The target is a DUF2283 domain-containing protein from an unclassified Mesorhizobium, or possibly one domain of it. Its binding site spans several strands and the neighboring helix and loops, mixing nonpolar patches with acidic side chains.

Target sequence: MSFEHLGRHYAIYMQSDVHRDGMALELMDETNHPHTLVLEVFYSDADGTLTLTAHREAVPLELVEMAASQARIRLPPADNRFGLSTG

The starting design, a helical minibinder of 91 residues: QDPAVSFYLFKKALKELHKAGGLDPVPALERAVEEMRKEIKANGYDRYYSKLTPEQRKRIEELFGLKPGEPPTEEEIAIELAREAVEKVLQ

A model of the two together, with the target as the first chain:
Amino acid sequence: MSFEHLGRHYAIYMQSDVHRDGMALELMDETNHPHTLVLEVFYSDADGTLTLTAHREAVPLELVEMAASQARIRLPPADNRFGLSTG
Amino acid sequence: QDPAVSFYLFKKALKELHKAGGLDPVPALERAVEEMRKEIKANGYDRYYSKLTPEQRKRIEELFGLKPGEPPTEEEIAIELAREAVEKVLQ
Repeated sequence: MSFEHLGRHYAIYMQSDVHRDGMALELMDETNHPHTLVLEVFYSDADGTLTLTAHREAVPLELVEMAASQARIRLPPADNRFGLSTG
Repeated sequence: QDPAVSFYLFKKALKELHKAGGLDPVPALERAVEEMRKEIKANGYDRYYSKLTPEQRKRIEELFGLKPGEPPTEEEIAIELAREAVEKVLQ
């Protein structure tokens, strides 16, 4: 998902995390190279919480709202027991 | 389906298989490498390279014979991240 806000280009990605049990949604600023991380929303499988981490000062509130709304729709992904067969 | 979501769901499936006593680490690792490679390709090399810890970077350099500071390939990153994911499931 990509969008523009006040002349900057942003994109939202899902990202796995090999160190933490959970799933992240990342909002990236892609206006220029290198692309930079603005916000992370992390869903923890350990306790079911969603947490926001800002990687930039003075994040426009509209970006926080977009990241939060997308995180509530997409996190956690459905638990389908990938690759298992029940015989 | 989003490859990052696929990898996440795969890890959860491995955890359930391990709890049931059925996890074979060799095919699990082979599949984890394939799934991580798909995630890196879809999300972009730079997002994964920039997130490597010094410890992960050193391990990749040792495993694949890289010079200090030589950027690893997408495949080399995928192998290290997949290895860590399977190792963590087995803990």

All structures and binding outcomes here are computed, not measured. Each round changes the current lead, initially the starting design, and only improvements are carried forward.

In round 1, the L9A, R47V and L81Q variant is predicted to bind far more weakly than the current lead. No reliable pose emerges. Valine cannot reproduce binder Arg47's salt bridge to target Glu26, and glutamine makes a nonpolar contact with target Val18 polar, but the blame cannot be apportioned.

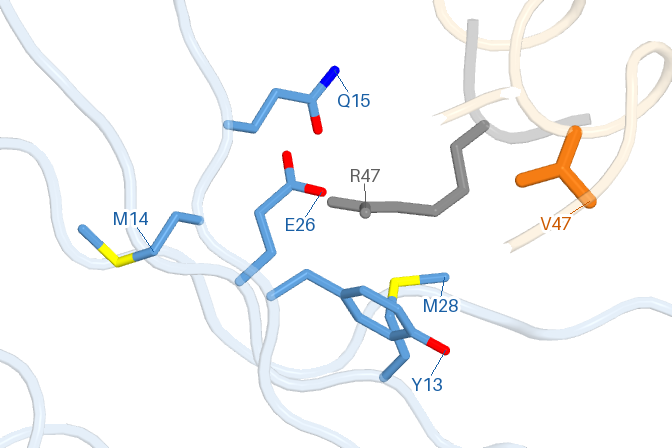
R47V is overlaid on the earlier pose near target Tyr13, Gln15 and Glu26, with the old side chain gray, the new orange and target residues blue. The close-ups each come from a single predicted structure, whose polar contacts are dashed; the text follows the consensus of the predictions, so the two can differ.

With L9G, K51D and Q56D in round 2, modelled association seems to hold. Binder Asp51 still hydrogen-bonds to target Gln15 but now faces target Glu26 with a like charge. New contacts, including a hydrogen bond from binder Asp56 to target His19, may compensate.

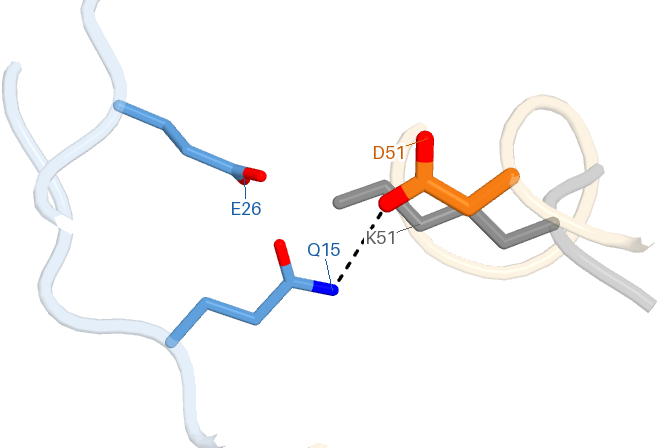
K51D is shown with target Gln15 and Glu26.

Predicted binding with D2L and A4R, in round 3, worsens sharply. Both original residues rest against target Met14, and the variant cannot be placed confidently. Arginine may be too large for the space that alanine occupies.

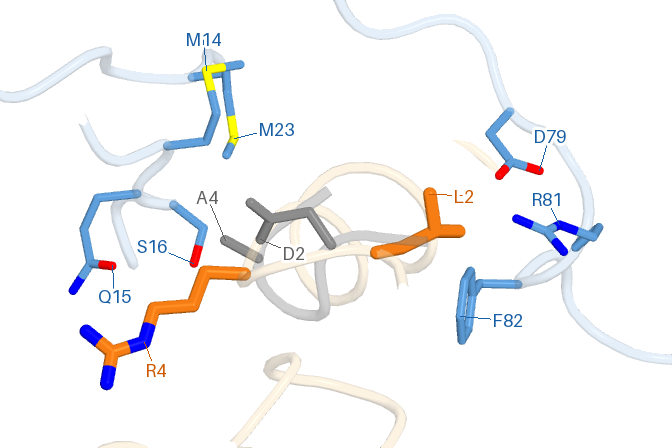
A4R and D2L are shown with target Met14, Gln15 and Met23.

After F7Y, R31V and K88R in round 4, computed binding is on par with the current lead's. Binder position 88 trades a hydrogen bond to the backbone of target His19 for a salt bridge with target Asp21, while binder Tyr7 only grazes target Ser16. Gains and losses may cancel.

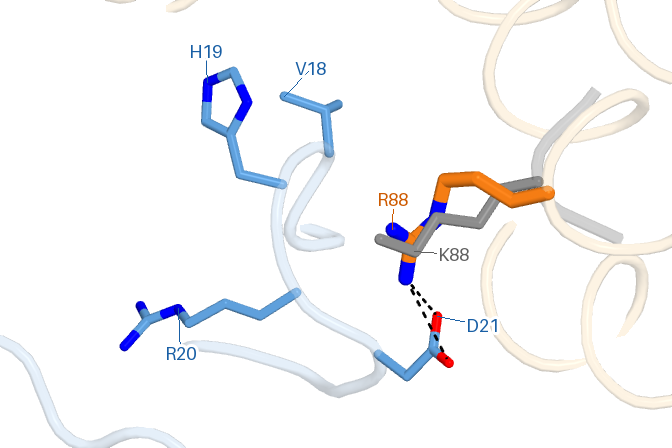
K88R is shown with target His19 and Asp21.

Once I79E is introduced in round 5, the design is expected to bind more tightly, and it becomes the current lead. Neither side chain at this helix 5 position steadily touches the target, so the effect is presumably indirect. Elsewhere, binder Lys12 and Lys15 settle against target Asp45 and Asp21 respectively, and binder Glu39 gains a hydrogen bond to target Gln15.

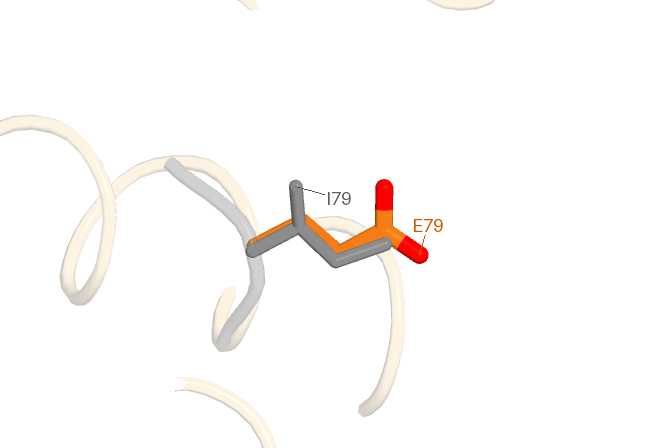
I79E is shown, with no target residue near enough to draw.

The K12R variant of round 6 is a weaker predicted binder than the current lead. Lysine lies against target Asp45 and forms a salt bridge, whereas arginine hardly reaches it. Keeping a charge does not guarantee keeping its interaction.

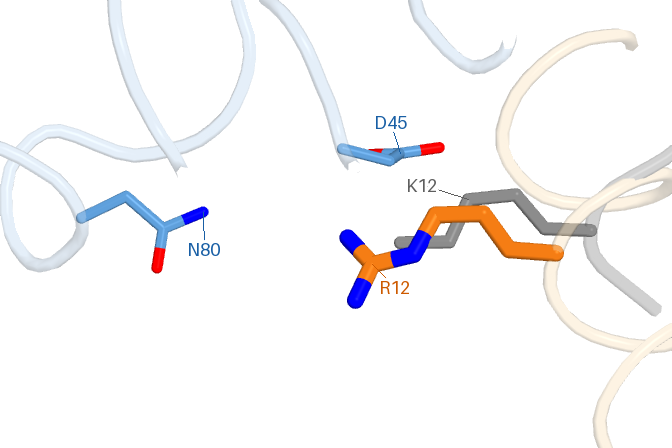
K12R is shown with target Asp45 and Asn80.

With E16R, A85L and K88E in round 7, modelled association seems to deteriorate badly. Binder Glu88 hydrogen-bonds to target His19, but binder Leu85 makes less contact with target Val18 than alanine does. Extra bulk may fit poorly there, though no change is isolated.

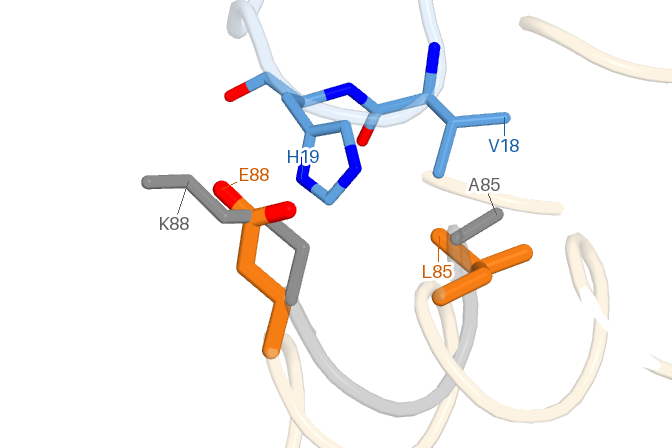
K88E and A85L are shown with target Val18 and His19.

In round 8, predicted binding with K12F, K15R and M36D worsens greatly, leaving no dependable pose. Phenylalanine cannot keep the salt bridge to target Asp45, and binder Asp36 would put a charge near nonpolar target Val18. Either could contribute.

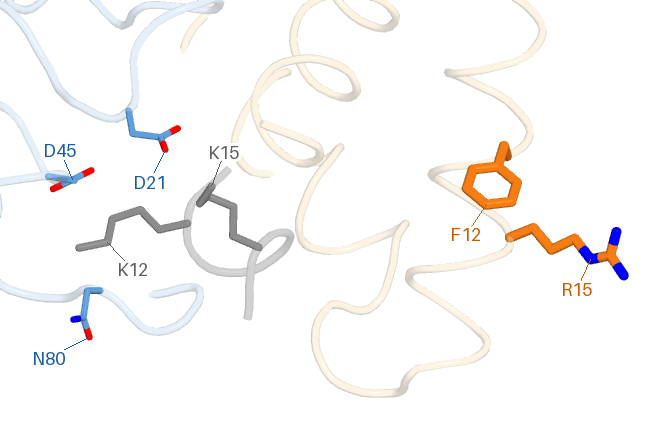
K15R and K12F are overlaid on the earlier pose near target Asp21 and Asp45.

Computed binding after round 9's A4N, E84D and A85I is far worse than the current lead's. The pose shifts, and binder Val5 leaves target Met14 and Met23. Binder position 84 also loses its hydrogen bond to target His19. Enlarging the interface alanines may disturb a close fit.

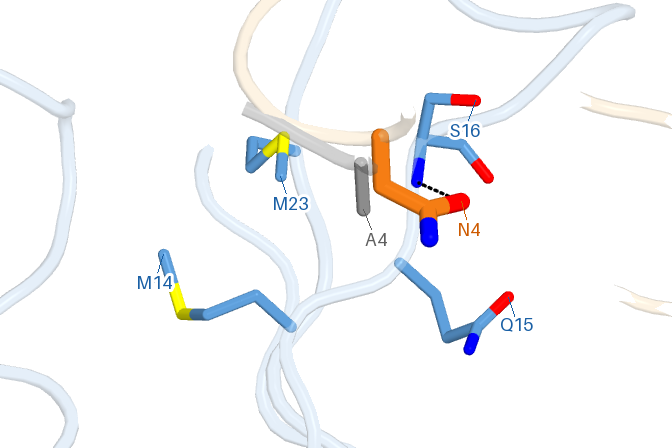
A4N is shown with target Met14, Gln15 and Met23.

Once D2Y is introduced in round 10, the design becomes a far weaker predicted binder. Tyrosine gives up aspartate's contact with target Met14 to lean on and hydrogen-bond with target Arg74. Hydrogen bonds to target Arg20 and Gln15 disappear elsewhere, suggesting that the new contact comes at the wider interface's expense.

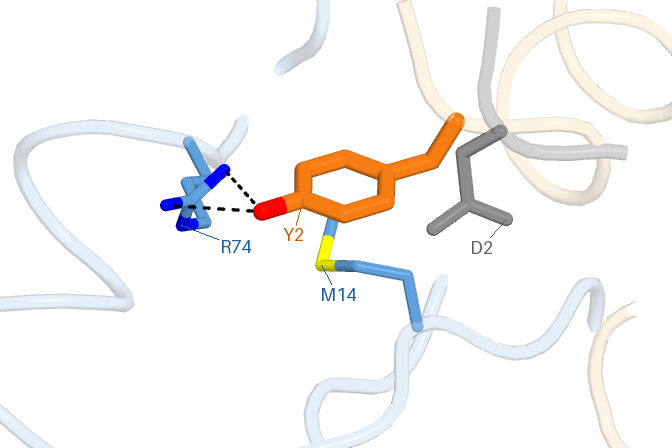
D2Y is shown with target Met14 and Arg74.

In round 11, the K12R and K51R variant is predicted to bind more strongly than the current lead, and replaces it. Binder Arg51 keeps the salt bridge to target Glu26 and adds a hydrogen bond to target Gln15, as its broad guanidinium group allows. Binder Arg12 only brushes target Asp45. Since K12R alone does worse, the gain points to K51R, at least in this pairing.

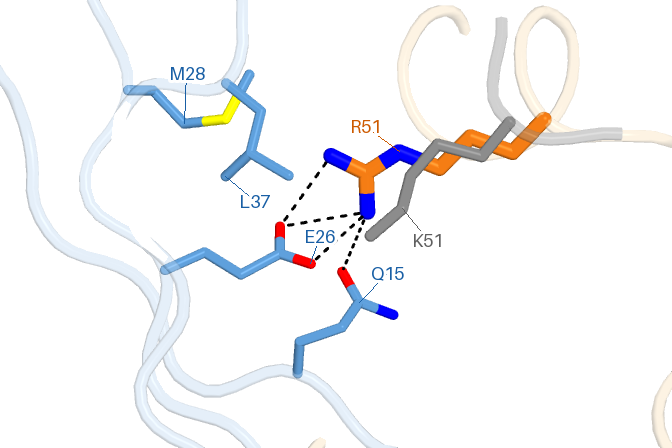
K51R is shown with target Gln15 and Glu26.

With K15R and H18A in round 12, modelled association seems to deteriorate. Binder Arg15 preserves the salt bridge to target Asp21, and binder position 18 has no lasting contact either way. Binder Glu39 loses its bond to target Gln15, but other contacts form, leaving no clear explanation.

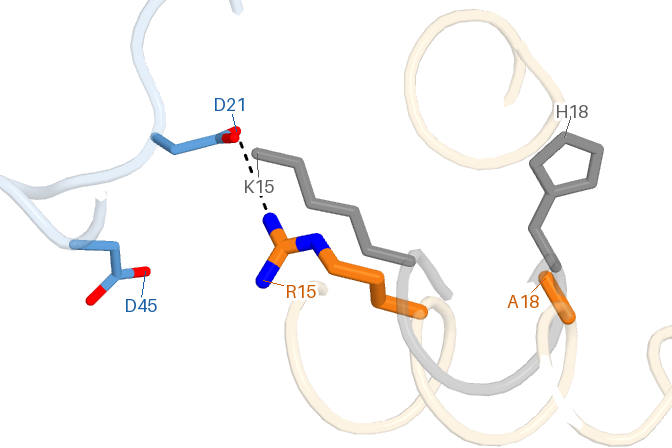
K15R and H18A are shown with target Asp21 and Asp45.

Predicted binding with E84D, in round 13, worsens severely. Aspartate keeps the charge but is a methylene shorter, and the hydrogen bond to target His19 vanishes, as do those from binder Glu39 and Arg51 to target Gln15. Reach appears to matter, which may also bear on round 9.

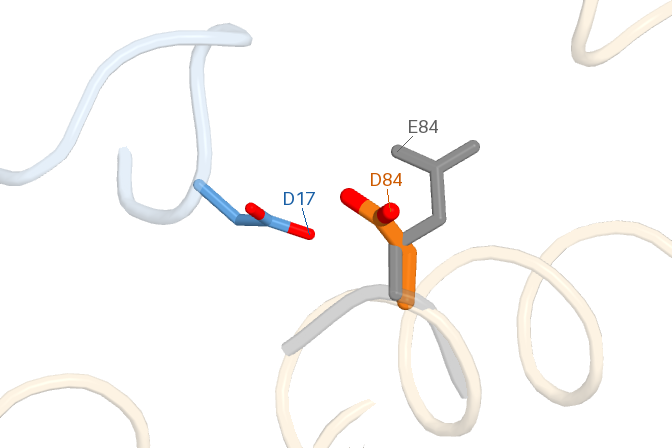
E84D is shown with target Asp17, the old binder overlaid on the new pose.

After F10L, K11Y and K15R in round 14, computed binding is far worse than the current lead's. Binder Lys11, which hydrogen-bonds to the backbone of target Asp17 and Arg20, is replaced, as is binder Phe10, which has no regular target contact. Without a trustworthy pose, the cause remains open.

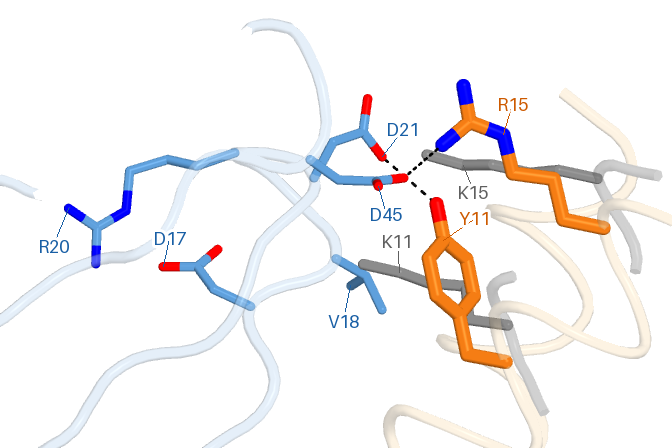
K11Y and K15R are shown with target Asp17, Arg20 and Asp21.

Once K11Y, K15R and E35F are introduced in round 15, the design becomes a tighter predicted binder and the current lead. Binder Tyr11 lays its ring against target Val18 and hydrogen-bonds to target Asp21. Binder Arg15 now bridges target Asp21 and Asp45, and binder Tyr8 gains contacts with target Ser16 and Asp21. Binder Phe35 stays off the interface. Round 14 shares K11Y and K15R, so their value evidently depends on context: keeping Phe10, adding Phe35 or both may support the binder's fold.

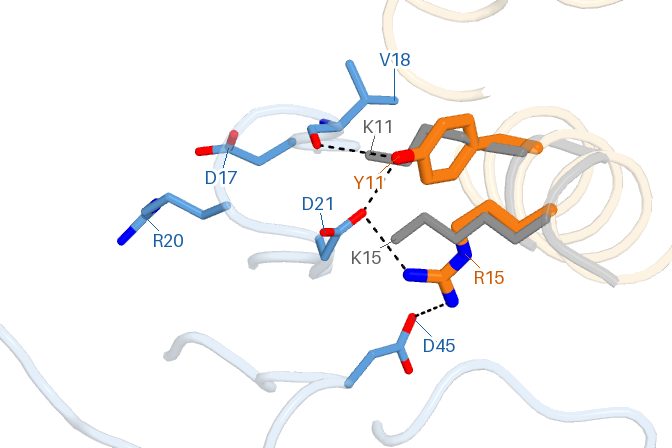
K11Y and K15R are shown with target Val18, Asp21 and Asp45.

The D2L, N43E and Y48F variant of round 16 is predicted to be a much weaker binder than the current lead. Binder Glu43 retains the hydrogen bond to the backbone of target Met14, and binder position 48 remains marginal. However, binder Leu2 and Val5 both lose touch with that methionine, a plausible source of the decline.

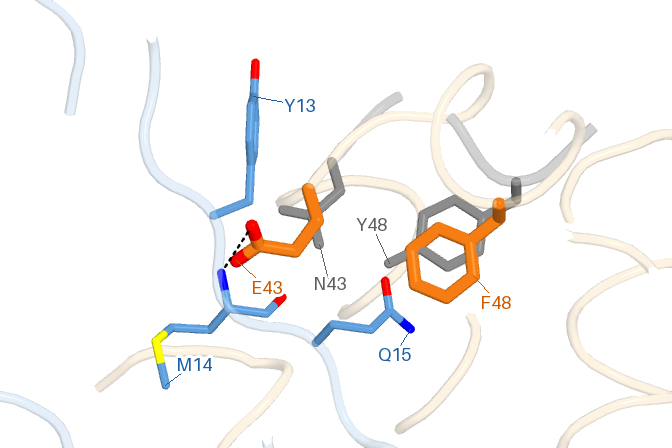
N43E and Y48F are shown with target Tyr13, Met14 and Gln15.

With Q1E, L9A and Y48W in round 17, modelled association seems to deteriorate. Binder Trp48 gains contact with target Gln15, but alanine forfeits leucine's packing against target Pro77 and Ala78. That loss may matter more now than in round 2, when binder Leu9 only skims the target and its removal is tolerated.

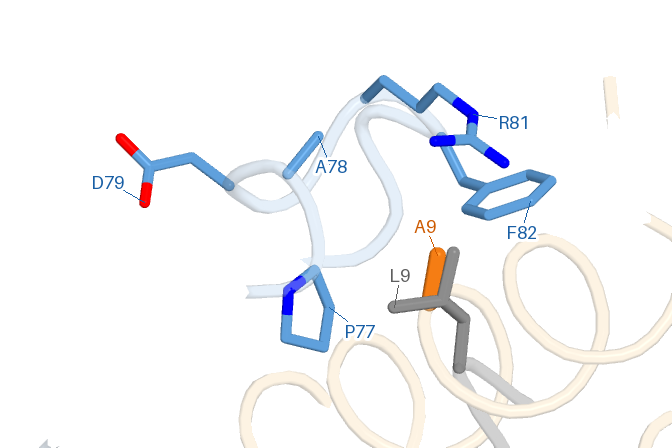
L9A is shown with target Pro77, Ala78 and Phe82.

The best design overall comes from round 15 and carries K11Y, K12R, K15R, E35F, K51R and I79E. It is predicted to bind far better than the start, with a confidently modelled interface.

Its sequence: QDPAVSFYLFYRALRELHKAGGLDPVPALERAVEFMRKEIKANGYDRYYSRLTPEQRKRIEELFGLKPGEPPTEEEIAEELAREAVEKVLQ

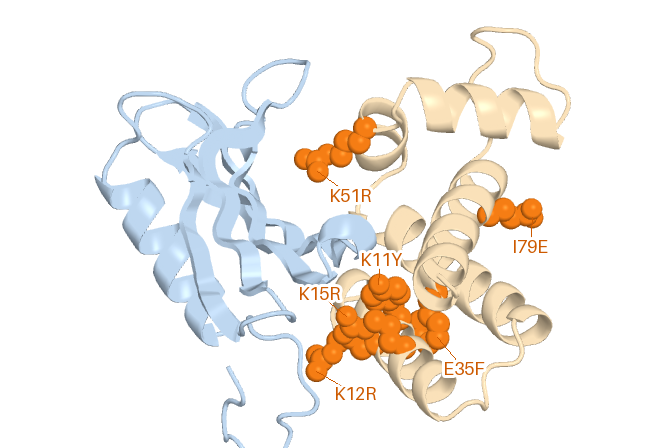
The final complex shows the target in pale blue and the binder in pale orange, with side chains that differ from the start as orange spheres.

The predictions favor a first helix that pairs nonpolar packing with positive charge. Compact binder Ala4 and Val5 cover target Met14, aromatic binder Tyr8 lies across target Gly22 and Met23, and binder Leu9 meets target Pro77. With Phe10 and Phe35 present, binder Tyr11, Arg12 and Arg15 engage the acidic patch of target Asp21 and Asp45. Further along, binder Asn43 bonds to the backbone of target Met14, and binder Arg47 and Arg51 pair with target Glu26. Small binder Ala85 and basic Lys88 sit by target Val18 and His19.

The predictions also favor keeping binder Asp2 and glutamate at positions 79 and 84, although neither glutamate is among the final design's direct contacts. They argue against tyrosine at binder position 2 and shortening Glu84. Less certainly, because the changes come in groups, they discourage leucine at position 2, enlarging Ala4 or Ala85, and removing the positive charge at position 12 or 47.